# Substitutions in a minibinder against an RloB domain-containing protein

The target is an RloB domain-containing protein from Pseudonocardiaceae.

Target sequence: MGRYPSCSRTDSPKQSGALMARRENSQSRREGRDQKIRPGHVLIVCGAEATEIDYLSGFKEKHRARIKLKGKVDSPENLVMYAKRIFSPDEFDAVWCVVDVDHFDIGAAERAAQRAGVELAVSNPCFEVWLLLHFTEHRAYVTDGKAACALVARHVPGYDKTKLDYAQFHAGVEKAVQRAKALEPGNPSTGVWRLVEAVLRR

Starting binder sequence: QSLRASPELRAQAEAIIRELLEKYPDDGVRDIRREFLKRAKALGYSEEDRKLMLKVEYGYMGKYVAERYKKYYGDNVEFEYDPNFQ

Predicted starting complex, target first:
């Protein structure tokens, strides 16, 4: 691993707002090169589950993404407040919290995030919904994290939530994004696709 | 205003957490929290007390995870906790 990843992998523009973005970009490109050589990091705060940490660490490494990953055991709302407190525009371009609905009171966290300018990646009921979508569509209700883990285990030989191997998920990331976008709000759903797109489009 | 667990309620919550961590040393934060809430409900704690106990559980697990995961992940991930979490 180099001291920092090459920037060539983070910028995969999908949008076709070419008129405004292209014109503005020709002027900004020259000044951007004089300002900061690289985009800042994306700050990601999660609830310190081994599953999320292993996934996001592997994602960061495999994509050479400019992510700063922090784990903190707290309620979703308090993770948002923490993320806001440590956000520095000199270091970070964006700040995300990865949270599960299982943590109760997700509405308060959503309102706090909106007020604070913190992005939320909410998984309902839990992060394992995002993992499952790497392998299959799934629209049926998911009772809890145990049920979600069992579903993931059907697709991942030797699945161990305490020692997740990101390599087993890497090939499925693009399909997971597509499948997550197709889910309606509620159970099951996941907003982690928004985080993934935000990071990969840099 | 009872925004924090009393010393007695805090001690009771911590005892439950220690018992669960001893019994399930490989369980993650989410699994331990689920068992903690289930145990507190089964022991008859009120909804109000269980909310205070949950704050204690968050603080305890934060320190526990930060100490354990620092050894495992090294400098790849930074962990934060509030040592005075109530």
């Amino acid at each position: 691993m180099g001291r920092y990843p090459s920037c060539s992998r983070t910028d995969s523009p999908k949008q076709s707002g070419a008129l405004m973005a292209r014109r503005e970009n020709s002027q900004s490109r020259r000044e951007g090169r004089d300002q900061k050589i690289r985009p800042g990091h994306v700050l990601i705060v999660c609830g310190a589950e081994a599953t999320e940490i292993d996934y996001l660490s592997g994602f960061k490494e495999k994509h050479r993404a400019r992510i700063k990953l922090k784990g903190k055991v707290d309620s979703p709302e308090n993770l948002v407040m923490y993320a806001k407190r440590i956000f520095s525009p000199d270091e970070f371009d964006a700040v995300w919290c990865v949270v599960d609905v299982d943590h109760f009171d997700i509405g308060a966290a959503e309102r706090a995030a909106q007020r604070a300018g913190v992005e939320l990646a909410v998984s309902n009921p839990c992060f394992e919904v995002w993992l499952l979508l790497h392998f299959t569509e799934h629209r049926a209700y998911v009772t809890d994290g145990k049920a979600a883990c069992a579903l993931v285990a059907r697709h991942v030989p030797g699945y161990d939530k305490t020692k997740l191997d990101y390599a087993q998920f890497h090939a499925g990331v693009e399909k997971a994004v597509q499948r997550a976008k197709a889910l309606e709000p509620g159970n099951p759903s996941t907003g982690v696709w928004r985080l993934v797109e935000a990071v990969l489009r840099r | 205003q009872s925004l924090r667990a009393s010393p007695e309620l805090r001690a009771q919550a911590e005892a439950i957490i220690r018992e669960l961590l001893e019994k399930y040393p490989d369980d993650g934060v989410r699994d331990i929290r689920r068992e903690f809430l289930k145990r507190a409900k089964a022991l008859g704690y009120s909804e109000e007390d269980r909310k205070l106990m949950l704050k204690v559980e968050y603080g305890y697990m934060g320190k526990y995870v930060a100490e354990r995961y620092k050894k495992y992940y090294g400098d790849n991930v930074e962990f934060e906790y509030d040592p005075n979490f109530q």

All structures here, and all gains, losses and neutral effects, are computed rather than measured.

1. Incorporating p.Gly62Leu is predicted to reduce affinity sharply. Gly62, in binder helix 3, only grazes target Val73, and with leucine there the binder can no longer be placed reliably. The site may lack room for the side chain.

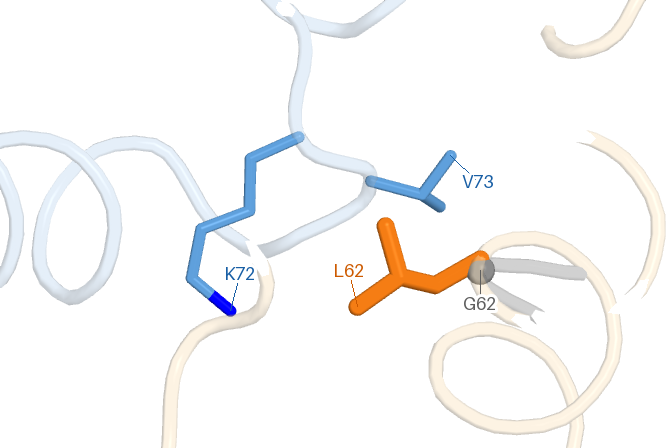
The p.Gly62Leu candidate overlaid on the earlier pose, with the old residue gray, the new one orange, and target Lys72 and Val73 blue. The close-ups each come from a single predicted structure, whose polar contacts are dashed; the text goes by what most predictions agree on, which may be fewer bonds.

2. For p.Tyr58Phe, the predicted binding verdict is favorable, and the substitution is kept. Without its hydroxyl, this helix 3 ring stays against target Asp74 and Ser75 and trades Val73 for Phe104, a neighbor that plausibly suits a less polar ring. Binder Arg33 also gains a salt bridge to target Asp102 and contact with His103, while binder Val65 leaves target Val73.

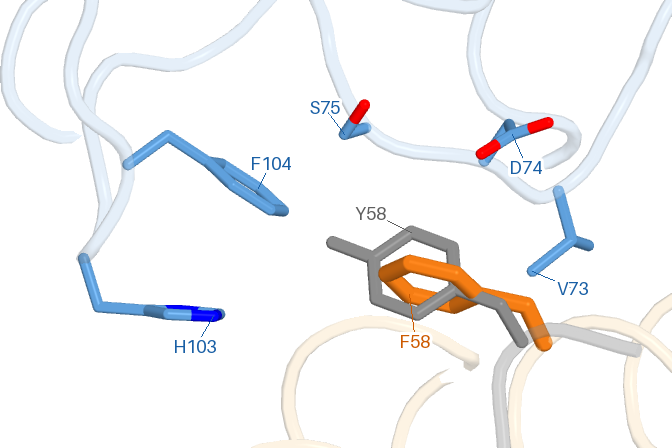
The p.Tyr58Phe site with target Val73, Asp74, Ser75, His103 and Phe104.

3. With p.Tyr72Lys, modelled target engagement improves on the best design so far, and the lysine is carried forward. The helix 3 tyrosine only skims target Asp54 and Lys163. Lysine forms a salt bridge with Asp54 and a hydrogen bond to the backbone of target Thr162, which may account for the gain.

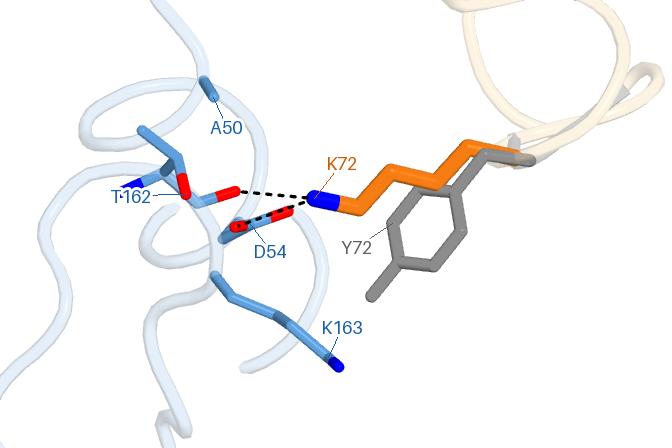
The p.Tyr72Lys site with target Ala50, Asp54, Thr162 and Lys163.

4. The computed effect of p.Arg34His on binding is favorable. Arg34, in binder helix 2, has no lasting partner on the target, whereas histidine hydrogen-bonds to target Asp102. Binder Arg33 adds a hydrogen bond to target His103, so the shorter side chain may help this polar patch settle. His34 joins Phe58 and Lys72 in the best design so far.

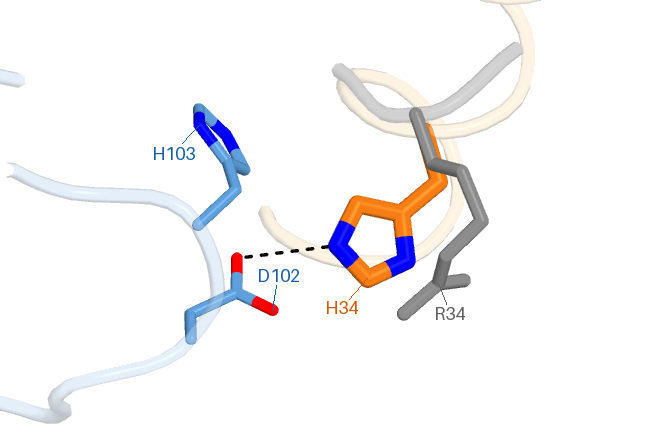
The p.Arg34His site with target Asp102 and His103.

5. The prediction for p.Phe79Gln is a probable impairment. Phe79, on the binder's strand, lies against target Ala48, Ile53 and Gly71, and glutamine retains only Gly71. Binder Tyr69 gains hydrogen bonds to the target backbone at Ala48 and Ala50, but these apparently cannot replace the nonpolar packing.

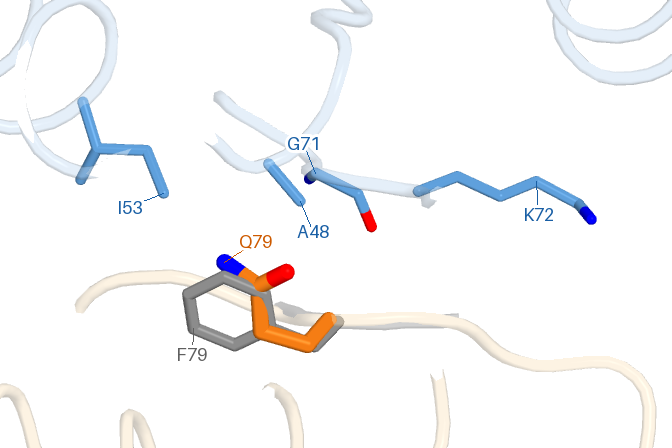
The p.Phe79Gln site with target Ala48, Ile53, Gly71 and Lys72.

6. Introducing p.Asp31Ala is expected to lower affinity. It removes the salt bridge from binder helix 2 to target Lys161, and binder Arg33 loses its hydrogen bond to target His103. Binder Asp27 pairs with Lys161 instead, but seems an inadequate substitute.

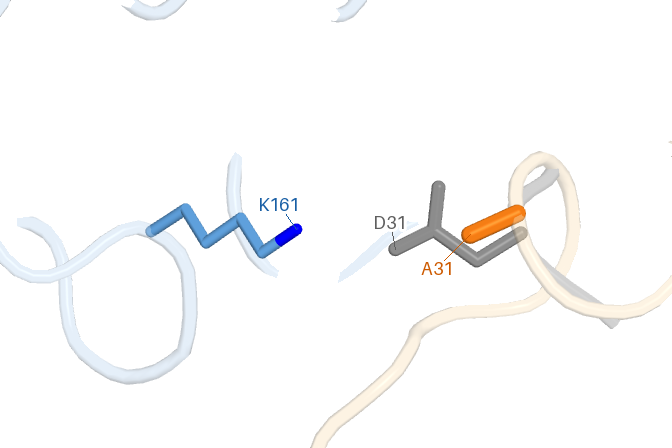
The p.Asp31Ala site with target Lys161.

7. Looking at p.Asp26Thr, the computed verdict is neutral, so Asp26 stays. Either residue in this binder loop only brushes target Thr162, which presumably leaves little to gain or lose.

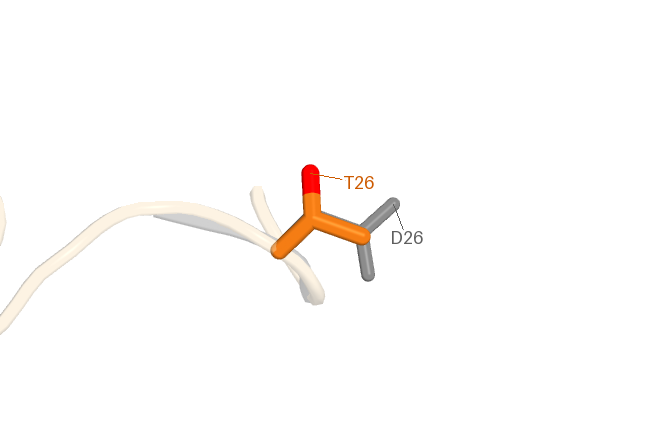
The p.Asp26Thr site, with no target residue near enough to draw.

8. With p.Glu80Asp, predicted engagement is comparable to the best design so far, which keeps Glu80. The shorter side chain gives up contact with target Lys72 but stays against Tyr82 and adds a hydrogen bond to it. The strand's backbone bond to target Gly71 survives, and may matter more than side-chain length.

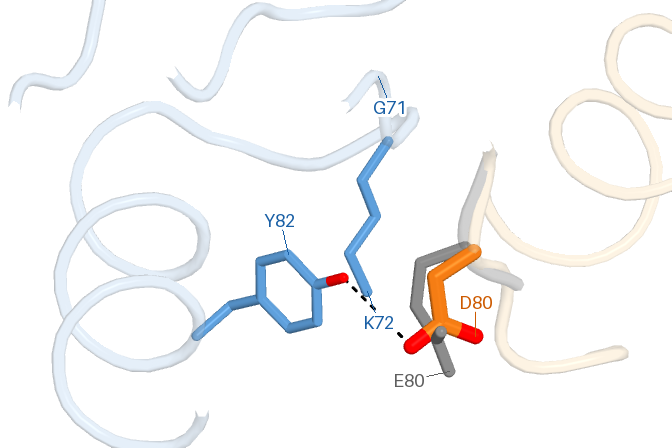
The p.Glu80Asp site with target Gly71, Lys72 and Tyr82.

9. Against this target, p.Asp31Thr is modelled as strongly unfavorable. The salt bridge to target Lys161 becomes a hydrogen bond, and binder Asp27 again pairs with that lysine. Together with the alanine result, this suggests that position 31 needs its negative charge. The contacts do not explain why threonine costs more than alanine.

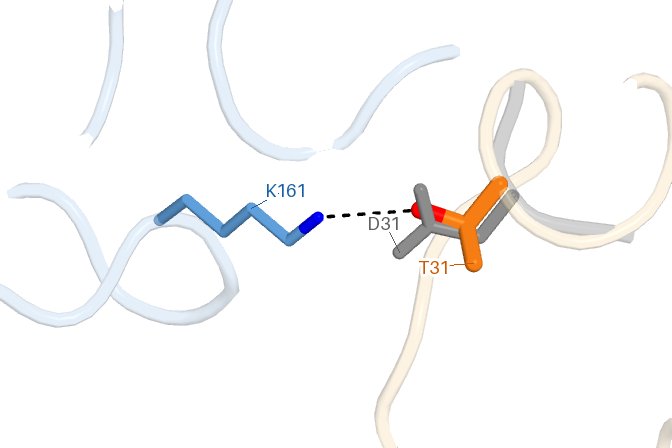
The p.Asp31Thr site with target Lys161.

10. A probable impairment is the prediction for p.Phe58Ile. In the best design so far, the ring spans target Val73, Asp74, Ser75 and Phe104, while isoleucine reaches only Val73 and Asp74. Hydrophobicity alone seems insufficient, and a broad aromatic face probably covers this surface better.

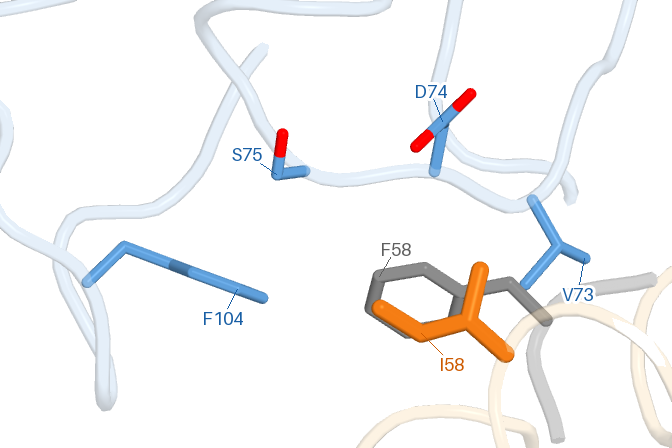
The p.Phe58Ile site with target Val73, Asp74, Ser75 and Phe104.

11. Incorporating p.Arg30Glu is predicted to weaken binding. Arg30, in binder helix 2, forms salt bridges with target Asp100 and Glu128. Glutamate preserves the backbone hydrogen bond to target Glu49 but loses those bridges and brings a negative charge close to target Glu49, Asp100 and Asp102. Attraction likely turns into repulsion.

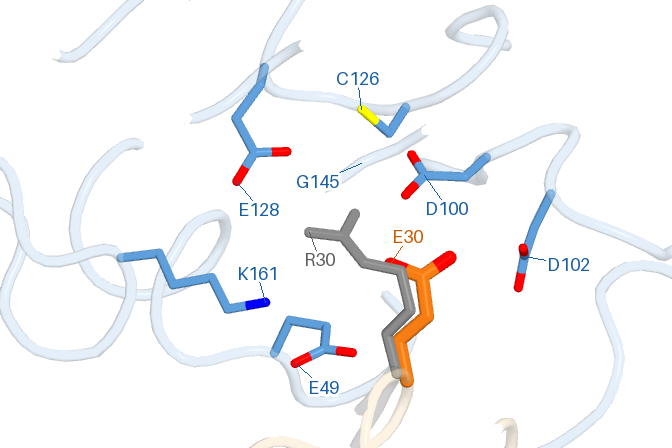
The p.Arg30Glu site with target residues including Glu49, Asp100, Asp102, Glu128 and Lys161.

12. For p.Met61Leu, the computed verdict is strongly unfavorable. Both side chains reach from helix 3 to target Val73, so that contact does not explain the large drop. The cost may be indirect: binder Arg33 loses its salt bridge to target Asp102 and its hydrogen bond to His103, and binder Phe58 slips off target Val73.

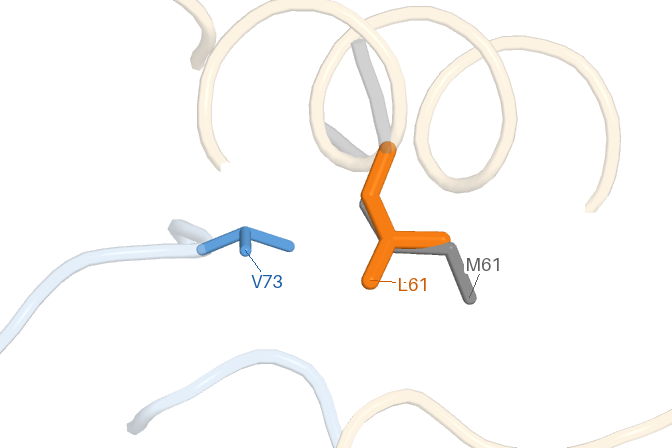
The p.Met61Leu site with target Val73.

13. After p.Lys72Tyr, modelled engagement is about level with the best design so far, and lysine is retained. The restored tyrosine makes no persistent target contact, giving up the bonds to target Asp54 and Thr162. That tempers the reading of candidate 3: with binder His34 present, those bonds appear dispensable, for reasons the contacts do not reveal.

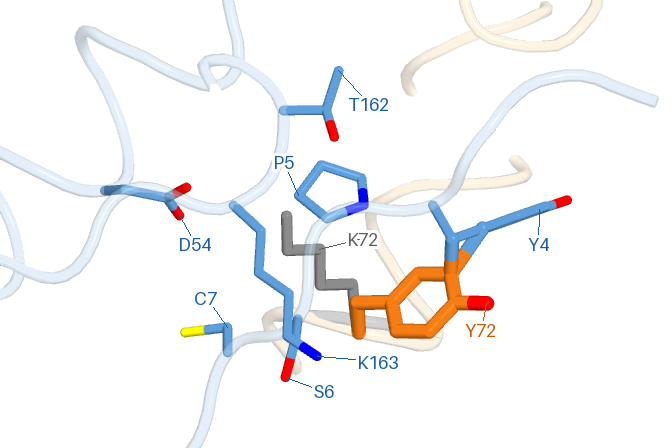
The binder's p.Lys72Tyr site with target Tyr4 through Cys7, Asp54, Thr162 and Lys163.

14. The predicted effect of p.Glu78Pro is unfavorable. Binder Glu78 pairs backbone to backbone with target Leu69 and Gly71 and forms salt bridges with target Lys68 and Lys70. Proline has neither a charge nor an amide hydrogen, and of these bonds only the one to Gly71 remains, though the ring touches Leu69. Weaker strand pairing and lost charge pairing could both contribute.

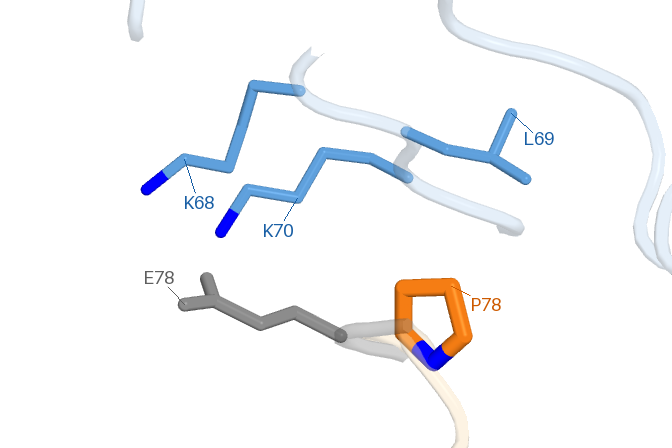
The p.Glu78Pro site with target Lys68, Leu69 and Lys70.

15. For p.Phe79Ala, the prediction is a probable impairment, and a large one. The ring's packing against target Ala48, Ile53 and Gly71 disappears, and alanine finds no stable contact. Glutamine, which still reaches Gly71, costs less, suggesting that both bulk and nonpolar character count here.

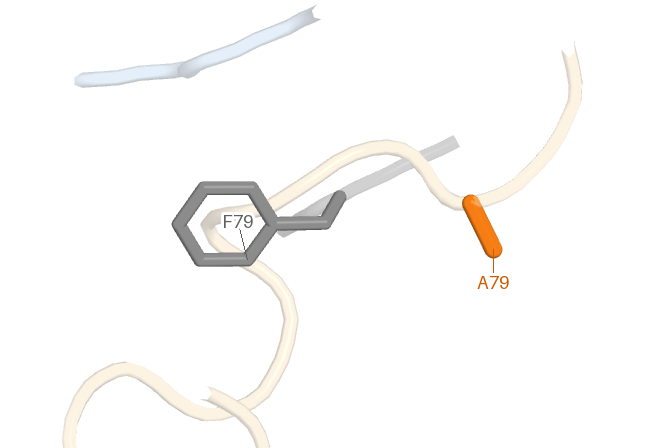
The p.Phe79Ala site, with the earlier binder overlaid on the new pose and no target residue near enough to draw.

16. Introducing p.Gly62Glu is expected to cut affinity severely. Where glycine hardly meets the target, glutamate rests on target Val73 and forms a salt bridge with target Lys72. However, binder Met61 loses its own contact with Val73, and binder Arg33 its hydrogen bond to target His103. Since leucine also fares badly, glycine probably lets helix 3 approach closely.

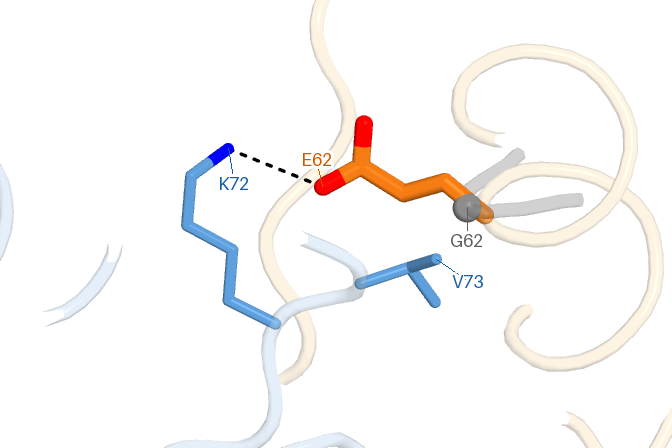
The p.Gly62Glu site with target Lys72 and Val73.

17. Looking at p.Arg30Trp, the predicted verdict is strongly unfavorable. No dependable bound arrangement emerges, so the new contacts are unknown. A bulky, neutral indole cannot reproduce arginine's salt bridges to target Asp100 and Glu128, and may also fit poorly.

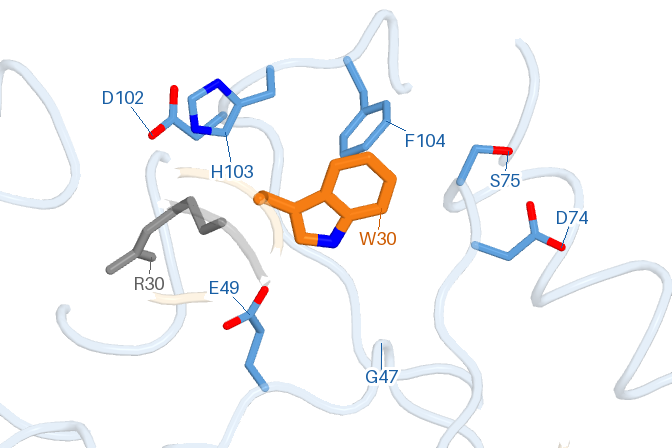
The p.Arg30Trp site with target residues including Glu49, Asp74, Asp102, His103 and Phe104.

The best design overall is candidate 4, which carries p.Arg34His + p.Tyr58Phe + p.Tyr72Lys. It is predicted to bind far better than the starting design, and its interface is modelled with confidence.

Final binder sequence: QSLRASPELRAQAEAIIRELLEKYPDDGVRDIRHEFLKRAKALGYSEEDRKLMLKVEFGYMGKYVAERYKKKYGDNVEFEYDPNFQ

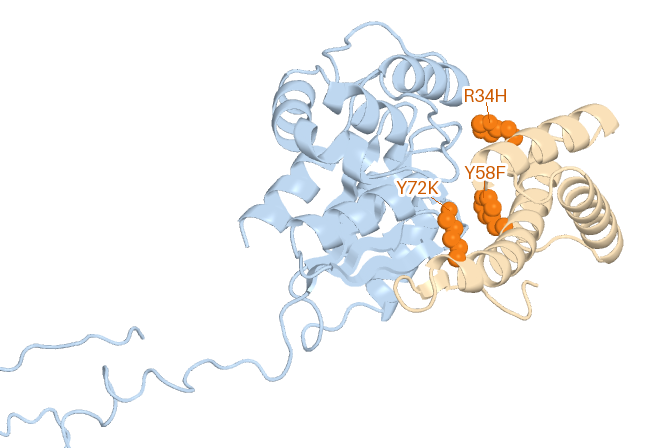
The final complex, with the target pale blue, the binder pale orange, and the side chains from p.Arg34His + p.Tyr58Phe + p.Tyr72Lys as orange spheres.

Along binder helix 2, the predictions favor complementary charges and hydrogen bonds: Arg30 for target Asp100 and Glu128, Asp31 for target Lys161, and Arg33 with His34 around target Asp102. On helix 3, they favor phenylalanine at 58, methionine at 61 and glycine at 62, all near target Val73. Binder Lys72 suits target Asp54, although its benefit is uncertain. On the binder's strand, they favor intact backbone pairing with target Leu69 and Gly71, an acid at 78 facing target Lys68 and Lys70, and a large nonpolar ring at 79.

Binder positions 26 and 80 tolerate the substitutions tried. The predictions argue against reversing or removing the charge at 30, neutralizing 31, using branched aliphatic side chains at 58 or 61, adding bulk at 62, placing proline at 78, or making 79 small or polar.